Edits to a minibinder against a VHS domain-containing protein

The target is a VHS domain-containing protein from Pancrustacea.

Target sequence: MEQATDASLASENWALNMEICDMINESSDGARDAMKAIRKRLAQNAGKNYTVIMYTLTVLETCVKNCGKAFHVLVANKEFIQELVKLIGPKNDPPPIVQEKVLSLIQIWADAF

Starting binder sequence: PERELKIAILGLLRPIRRYVRRIRRAKEEAAEDDDDDDDAEDEILERIYREFLREAEDYIDAIDRLADIIAREEAESRFLRRRRRRFLQ

All structures and outcomes here are computational predictions, and none comes from an experiment.

1. The first mutant has glutamate in place of binder Arg17, which lies against target Leu103, and methionine in place of Ile23, which meets target Gly89 and Pro90. Predicted binding is unchanged from the baseline, the starting design. Glu17 still reaches Leu103, suggesting that this contact uses the side chain's carbon stem, and Met23 keeps only Pro90. Neither edit is retained.

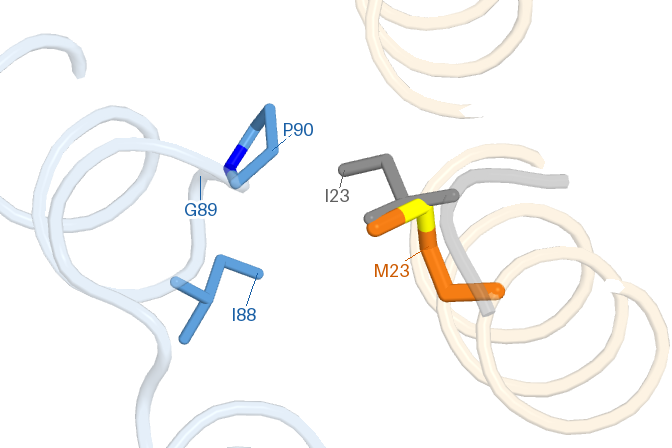
Methionine at binder position 23 near target Ile88, Gly89 and Pro90, with the old side chain gray, the new one orange and target residues blue. Dashes in these pictures mark polar contacts in a single prediction; some don't hold up in repeat predictions, and the text doesn't count them.

2. Phenylalanine goes in place of Leu5, which touches target Phe113, and arginine in place of Lys6, which touches target Ala110 and hydrogen-bonds to the Phe113 backbone. Computed binding holds level. Phe5 adds target Ala76 and Arg6 moves its bond to Ala110, but binder Ile9 loses Phe113, so gains and losses may cancel.

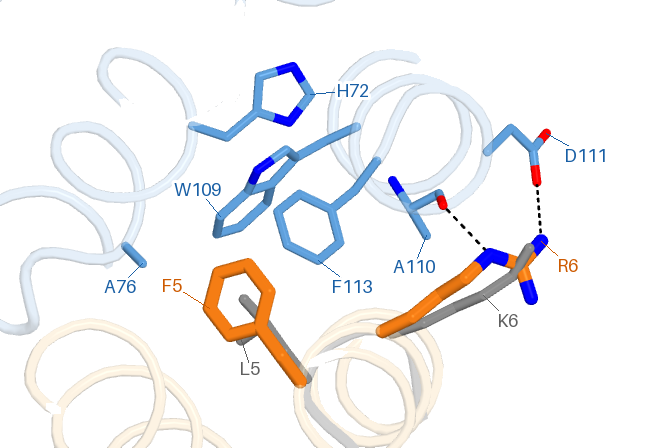
Phe5 and Arg6 beside target Ala76, Ala110 and Phe113.

3. This mutant carries lysine in place of Tyr19 and valine in place of Ile23, residues that together cover target Val85, Gly89 and Pro90. Predicted binding is greatly reduced, and the model cannot place the binder reliably. A charge and a shorter side chain may both suit this nonpolar patch poorly, though their effects are not separated.

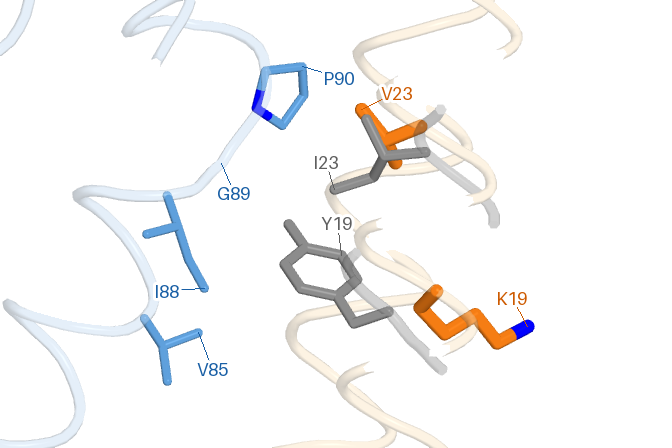
Lys19 and Val23 with target Val85, Gly89 and Pro90.

4. The edits are histidine in place of Leu10, which rests on target Ala110, and aspartate in place of Glu74, which forms a salt bridge with target Lys69. The mutant scores about level with the baseline. His10 keeps Ala110, while the shorter Asp74 makes no lasting contact, so the bridge appears dispensable.

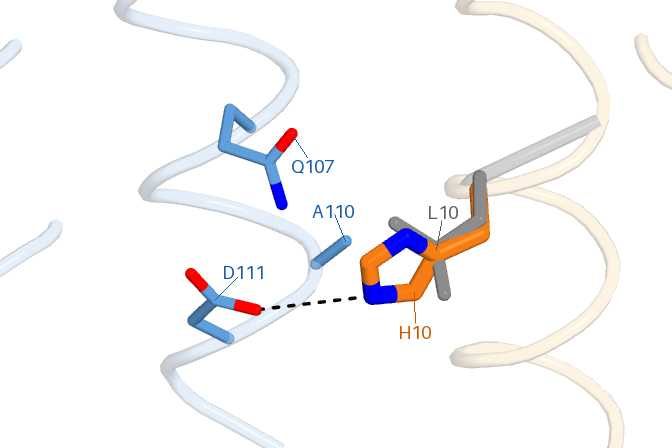
His10 near target Gln107, Ala110 and Asp111.

5. Serine stands in place of Glu2, another salt-bridge partner of target Lys69, and tryptophan in place of Glu57, which has no regular target contact. Predicted binding stays about the same. Ser2 only grazes target Phe113, and Trp57 lies against target Lys78. Either this bridge is also worth little or the new packing offsets its loss.

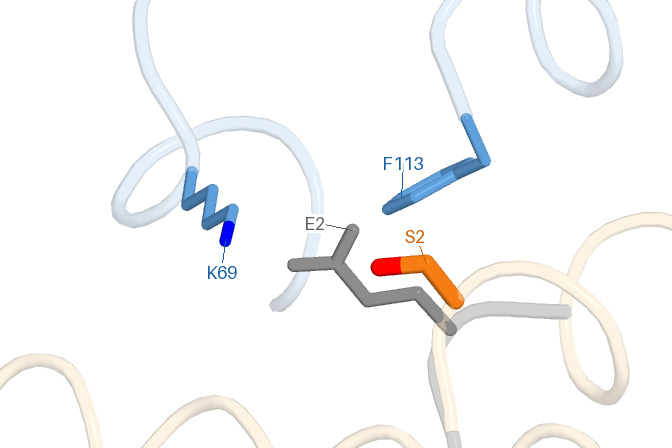
Ser2 with target Lys69 and Phe113.

6. The binder receives valine in place of Leu12, which just brushes target Ile81, and glutamate in place of Ile60, which sits against target Lys78 and Ile81. Computed binding goes down sharply, leaving no dependable arrangement of the complex. Burying a carboxylate beside Ile81 is a plausible cause, although shortening residue 12 may contribute.

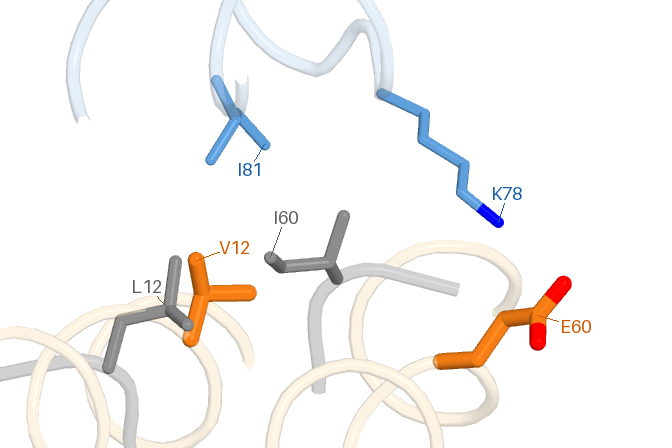
Val12 and Glu60, laid onto the baseline's pose, near target Lys78 and Ile81.

7. Phenylalanine in place of Leu5, next to target Phe113, is now paired with glutamate in place of Asp61, which forms a salt bridge with target Lys78. Predicted binding is essentially unchanged. Glu61 preserves the bridge, so either acid seems to serve. Phe5 again reaches target Ala76 while binder Ile9 loses Phe113.

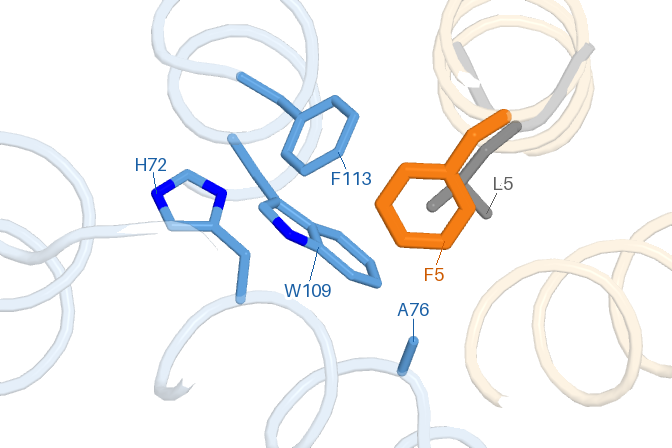
Phe5 among target His72, Ala76, Trp109 and Phe113.

8. This mutant has isoleucine in place of Leu13, which contacts target Ile106, and leucine in place of Ala67, which contacts target Ala76. It scores far below the baseline. Both contacts survive and Leu67 adds target Val73, but binder Ile63 loses target Trp109 and Lys6 loses its hydrogen bond. Extra bulk at 67 or branching near the backbone at 13 may disturb the fit; the contacts alone do not explain so large a drop.

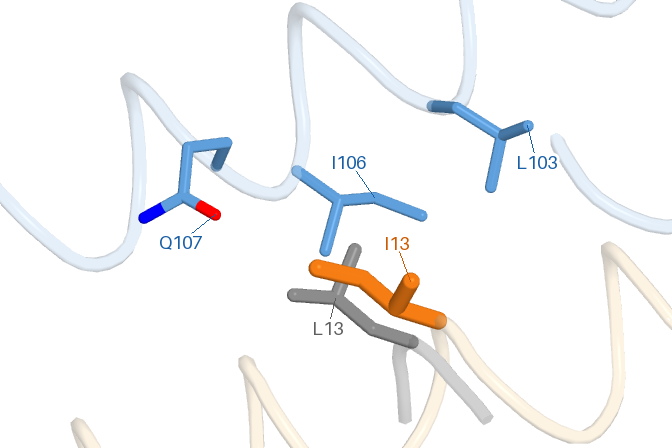
Ile13 facing target Leu103, Ile106 and Gln107.

9. Valine goes in place of Leu45, which touches target Pro90, and lysine in place of Ile63, which nestles among target Ala76, Ile81 and Trp109. The pair is predicted to impair binding severely, and the binder's position becomes uncertain. The likelier culprit is Lys63, which would bring a charge into a hydrophobic pocket.

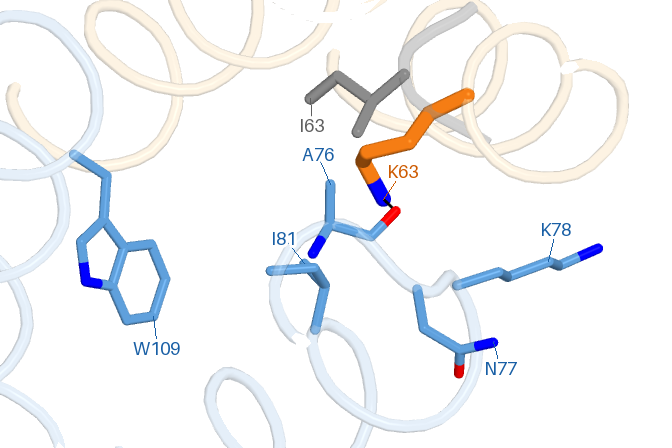
Lys63 with target Ala76, Ile81 and Trp109.

10. The edits are proline in place of Leu5, beside target Phe113, and phenylalanine in place of Glu74, the partner of target Lys69. Predicted binding is reduced. The binder shifts, Pro5 scarcely reaches Phe113, and Phe74 lies on target Lys69 and Ala70. Binder Glu2 and Lys6 lose their salt bridge and hydrogen bond, possibly because proline distorts the start of the first helix.

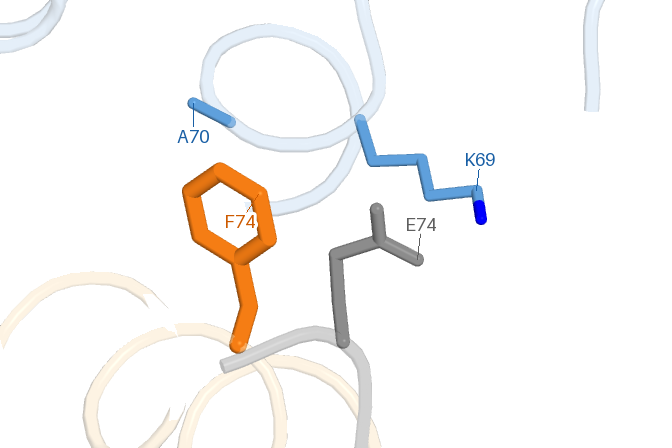
Phe74 beside target Lys69 and Ala70.

11. Isoleucine in place of Val20, which touches target Gln99, accompanies aspartate in place of Glu74, which pairs with target Lys69. Computed binding hardly moves. Ile20 extends to target Ile88 and Leu103, and Asp74 again loses the bridge. There seems to be room at position 20, but filling it brings no net gain here.

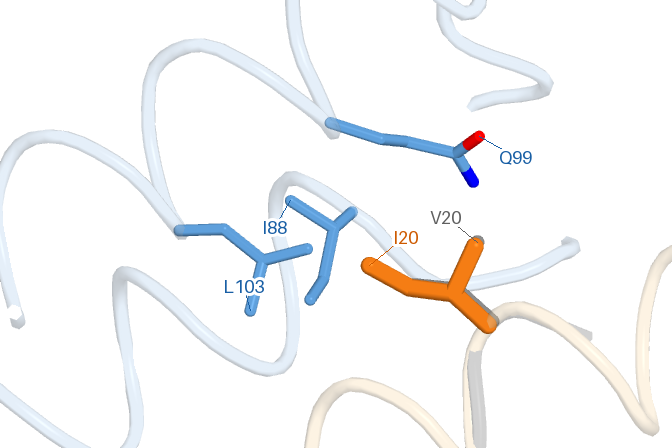
Ile20 near target Ile88, Gln99 and Leu103.

12. The binder takes tryptophan in place of Glu2, which pairs with target Lys69, and valine in place of Arg24, which skims target Pro96 and Gln99. The mutant scores on a par with the baseline. Trp2 spreads over target Lys69, Val73 and Phe113, while Val24 has no stable contact. Binder Ile23 and Ile63 lose packing, perhaps offsetting the larger ring.

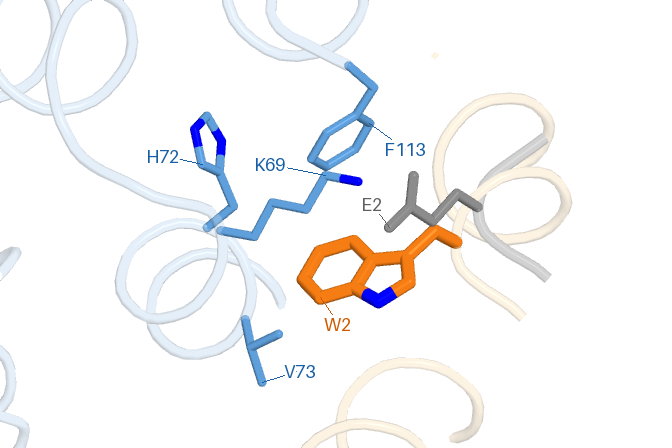
Trp2 among target Lys69, Val73 and Phe113.

13. This mutant combines arginine in place of Lys6, which is hydrogen-bonded to the backbone of target Phe113, with histidine in place of Leu10; both original residues touch target Ala110. Predicted binding is unchanged. His10 keeps Ala110, and Arg6 touches Phe113 without the bond, which therefore looks nonessential.

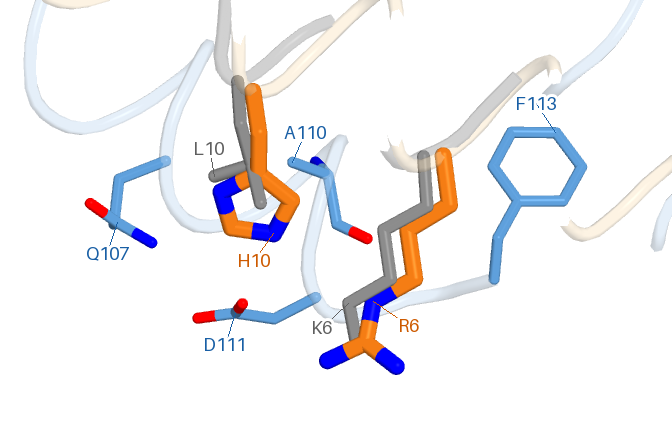
Arg6 and His10 near target Ala110, Asp111 and Phe113.

14. Lysine stands in place of Arg24, in light contact with target Pro96 and Gln99, and leucine in place of Asp64, which hydrogen-bonds to the backbone of target Lys78. Computed binding goes down steeply. Lys24 makes no steady contact, and Leu64 lies on target Asn77 and Lys78 but cannot accept a hydrogen bond; binder Ile60 also loses Lys78. Since valine at 24 is tolerated in mutant 12, losing Asp64 is the more probable cause.

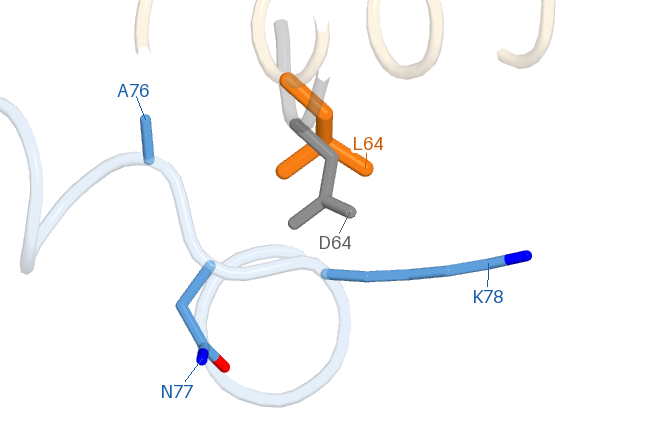
Leu64 with target Ala76, Asn77 and Lys78.

15. The edits are phenylalanine in place of Leu13, on target Ile106, and methionine in place of Ile70, on target Lys69 and Val73. Predicted binding shows no real change. Phe13 adds target Leu103, but Met70 keeps only Val73 and binder Ile23 leaves target Gly89 and Pro90, which may amount to an even trade.

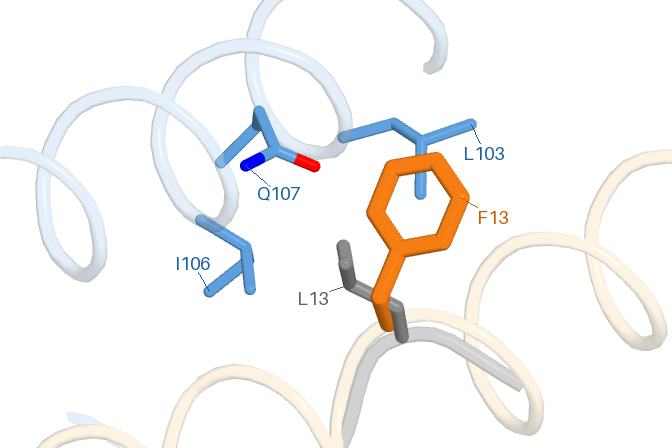
Phe13 facing target Leu103, Ile106 and Gln107.

16. Leucine goes in place of both Ile16, which touches target Leu103, and Glu74, the salt-bridge partner of target Lys69. Predicted binding is improved, and this mutant becomes the baseline. Leu16 keeps Leu103, and Leu74 rests against Lys69, presumably along its carbon chain. No new partners explain the gain. Leucine's preference for helices may help at either position, but neither edit is tested alone.

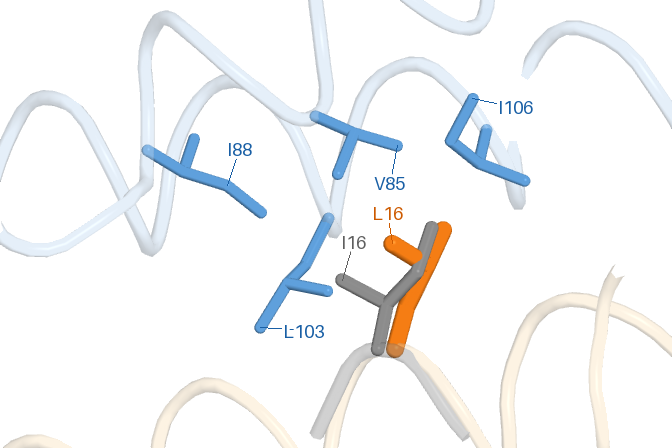
Leu16 near target Val85, Ile88, Leu103 and Ile106.

17. This mutant adds glycine in place of Ala71, which grazes target Val73, and arginine in place of Ala75, which has no consistent target contact. It scores much like the new baseline and is not carried forward. Gly71 still grazes Val73, and Arg75 approaches the like-charged target Arg32 at no evident cost, probably because this edge is exposed to solvent.

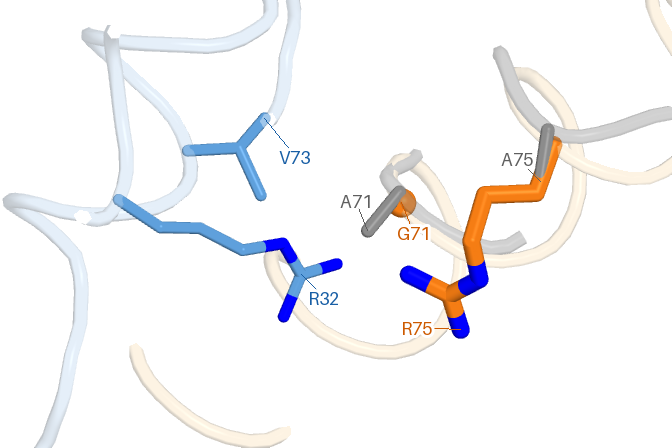
Gly71 and Arg75 near target Val73 and Arg32.

18. The binder receives phenylalanine in place of Leu12, which only just reaches target Ile81, and methionine in place of Ile63, which contacts target Ala76, Ile81 and Trp109. Computed binding goes up, and both edits join the baseline. Phe12 spans target Ile81, Val85 and Ile106, while Met63 retains Ile81 and Trp109. Binder Leu13 and Leu16 gain target Leu103 and Ile88, respectively, and Arg17 hydrogen-bonds to target Gln107. The ring plausibly fills a hydrophobic gap, though methionine may share the credit.

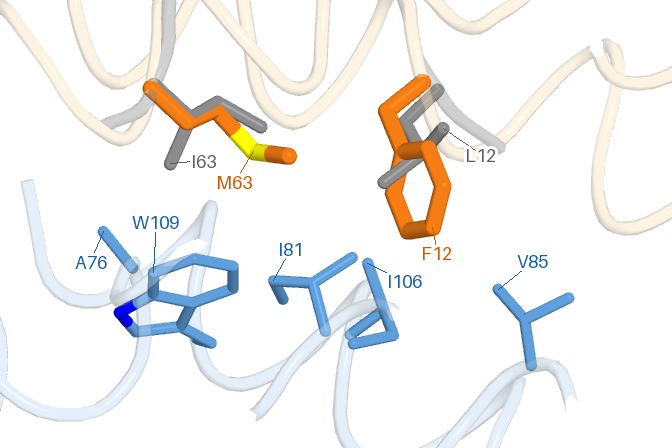
Phe12 and Met63 among target Ile81, Val85, Ile106 and Trp109.

19. The edits are asparagine in place of Arg24 and glutamate in place of Tyr49. In the current baseline, Arg24 hydrogen-bonds to target Gln99 and the Pro96 backbone and forms a salt bridge with target Glu100, while Tyr49 brushes target Val85. Predicted binding is unchanged, so the baseline stands. Asn24 keeps only the Gln99 bond and Glu49 has no settled contact, suggesting that these peripheral interactions add little.

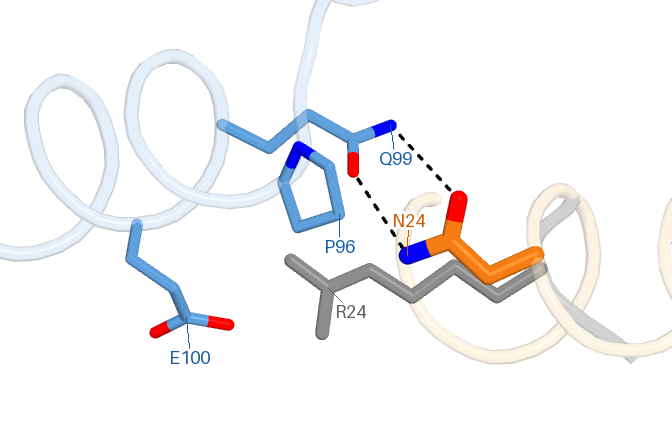
Asn24 near target Pro96, Gln99 and Glu100.

The best design overall is mutant 18, which carries Phe12, Leu16, Met63 and Leu74. It has a confidently modelled interface and is predicted to bind better than the starting design.

Final binder sequence: PERELKIAILGFLRPLRRYVRRIRRAKEEAAEDDDDDDDAEDEILERIYREFLREAEDYIDAMDRLADIIARELAESRFLRRRRRRFLQ

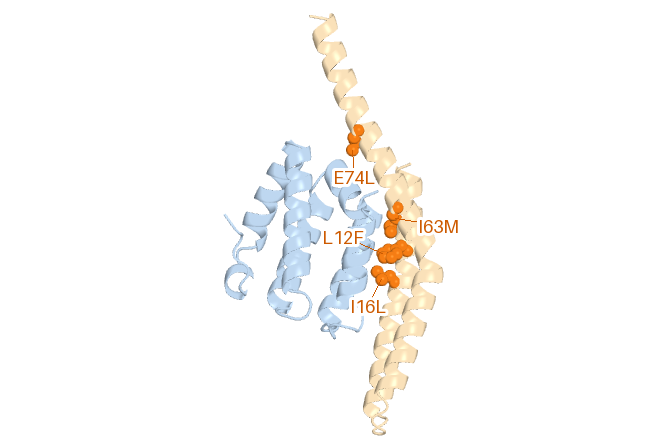
The whole final complex, with the target pale blue, the binder pale orange and side chains that differ from the start as orange spheres.

The predictions favor a binder whose two helices cover the target's hydrophobic surface at Ile81, Val85, Ile88, Leu103, Ile106 and Trp109. On the binder, that means an aromatic ring at 12, leucine at 16 and nonpolar side chains at 9, 13, 60 and 63. They also favor keeping Tyr19 and Ile23 by the target's Gly89–Pro90 loop, a small residue at 67, and Asp64 to bond with the target's Lys78 backbone. Leucine suits position 74, whose salt bridge appears unnecessary, and positions 2, 6, 10 and 24 tolerate substitution.

Because every edit comes in a pair, the warnings are inferences. The changes to avoid are a charge at 19, 60 or 63, loss of the hydrogen-bond acceptor at 64, proline at 5, and isoleucine at 13 combined with added bulk at 67.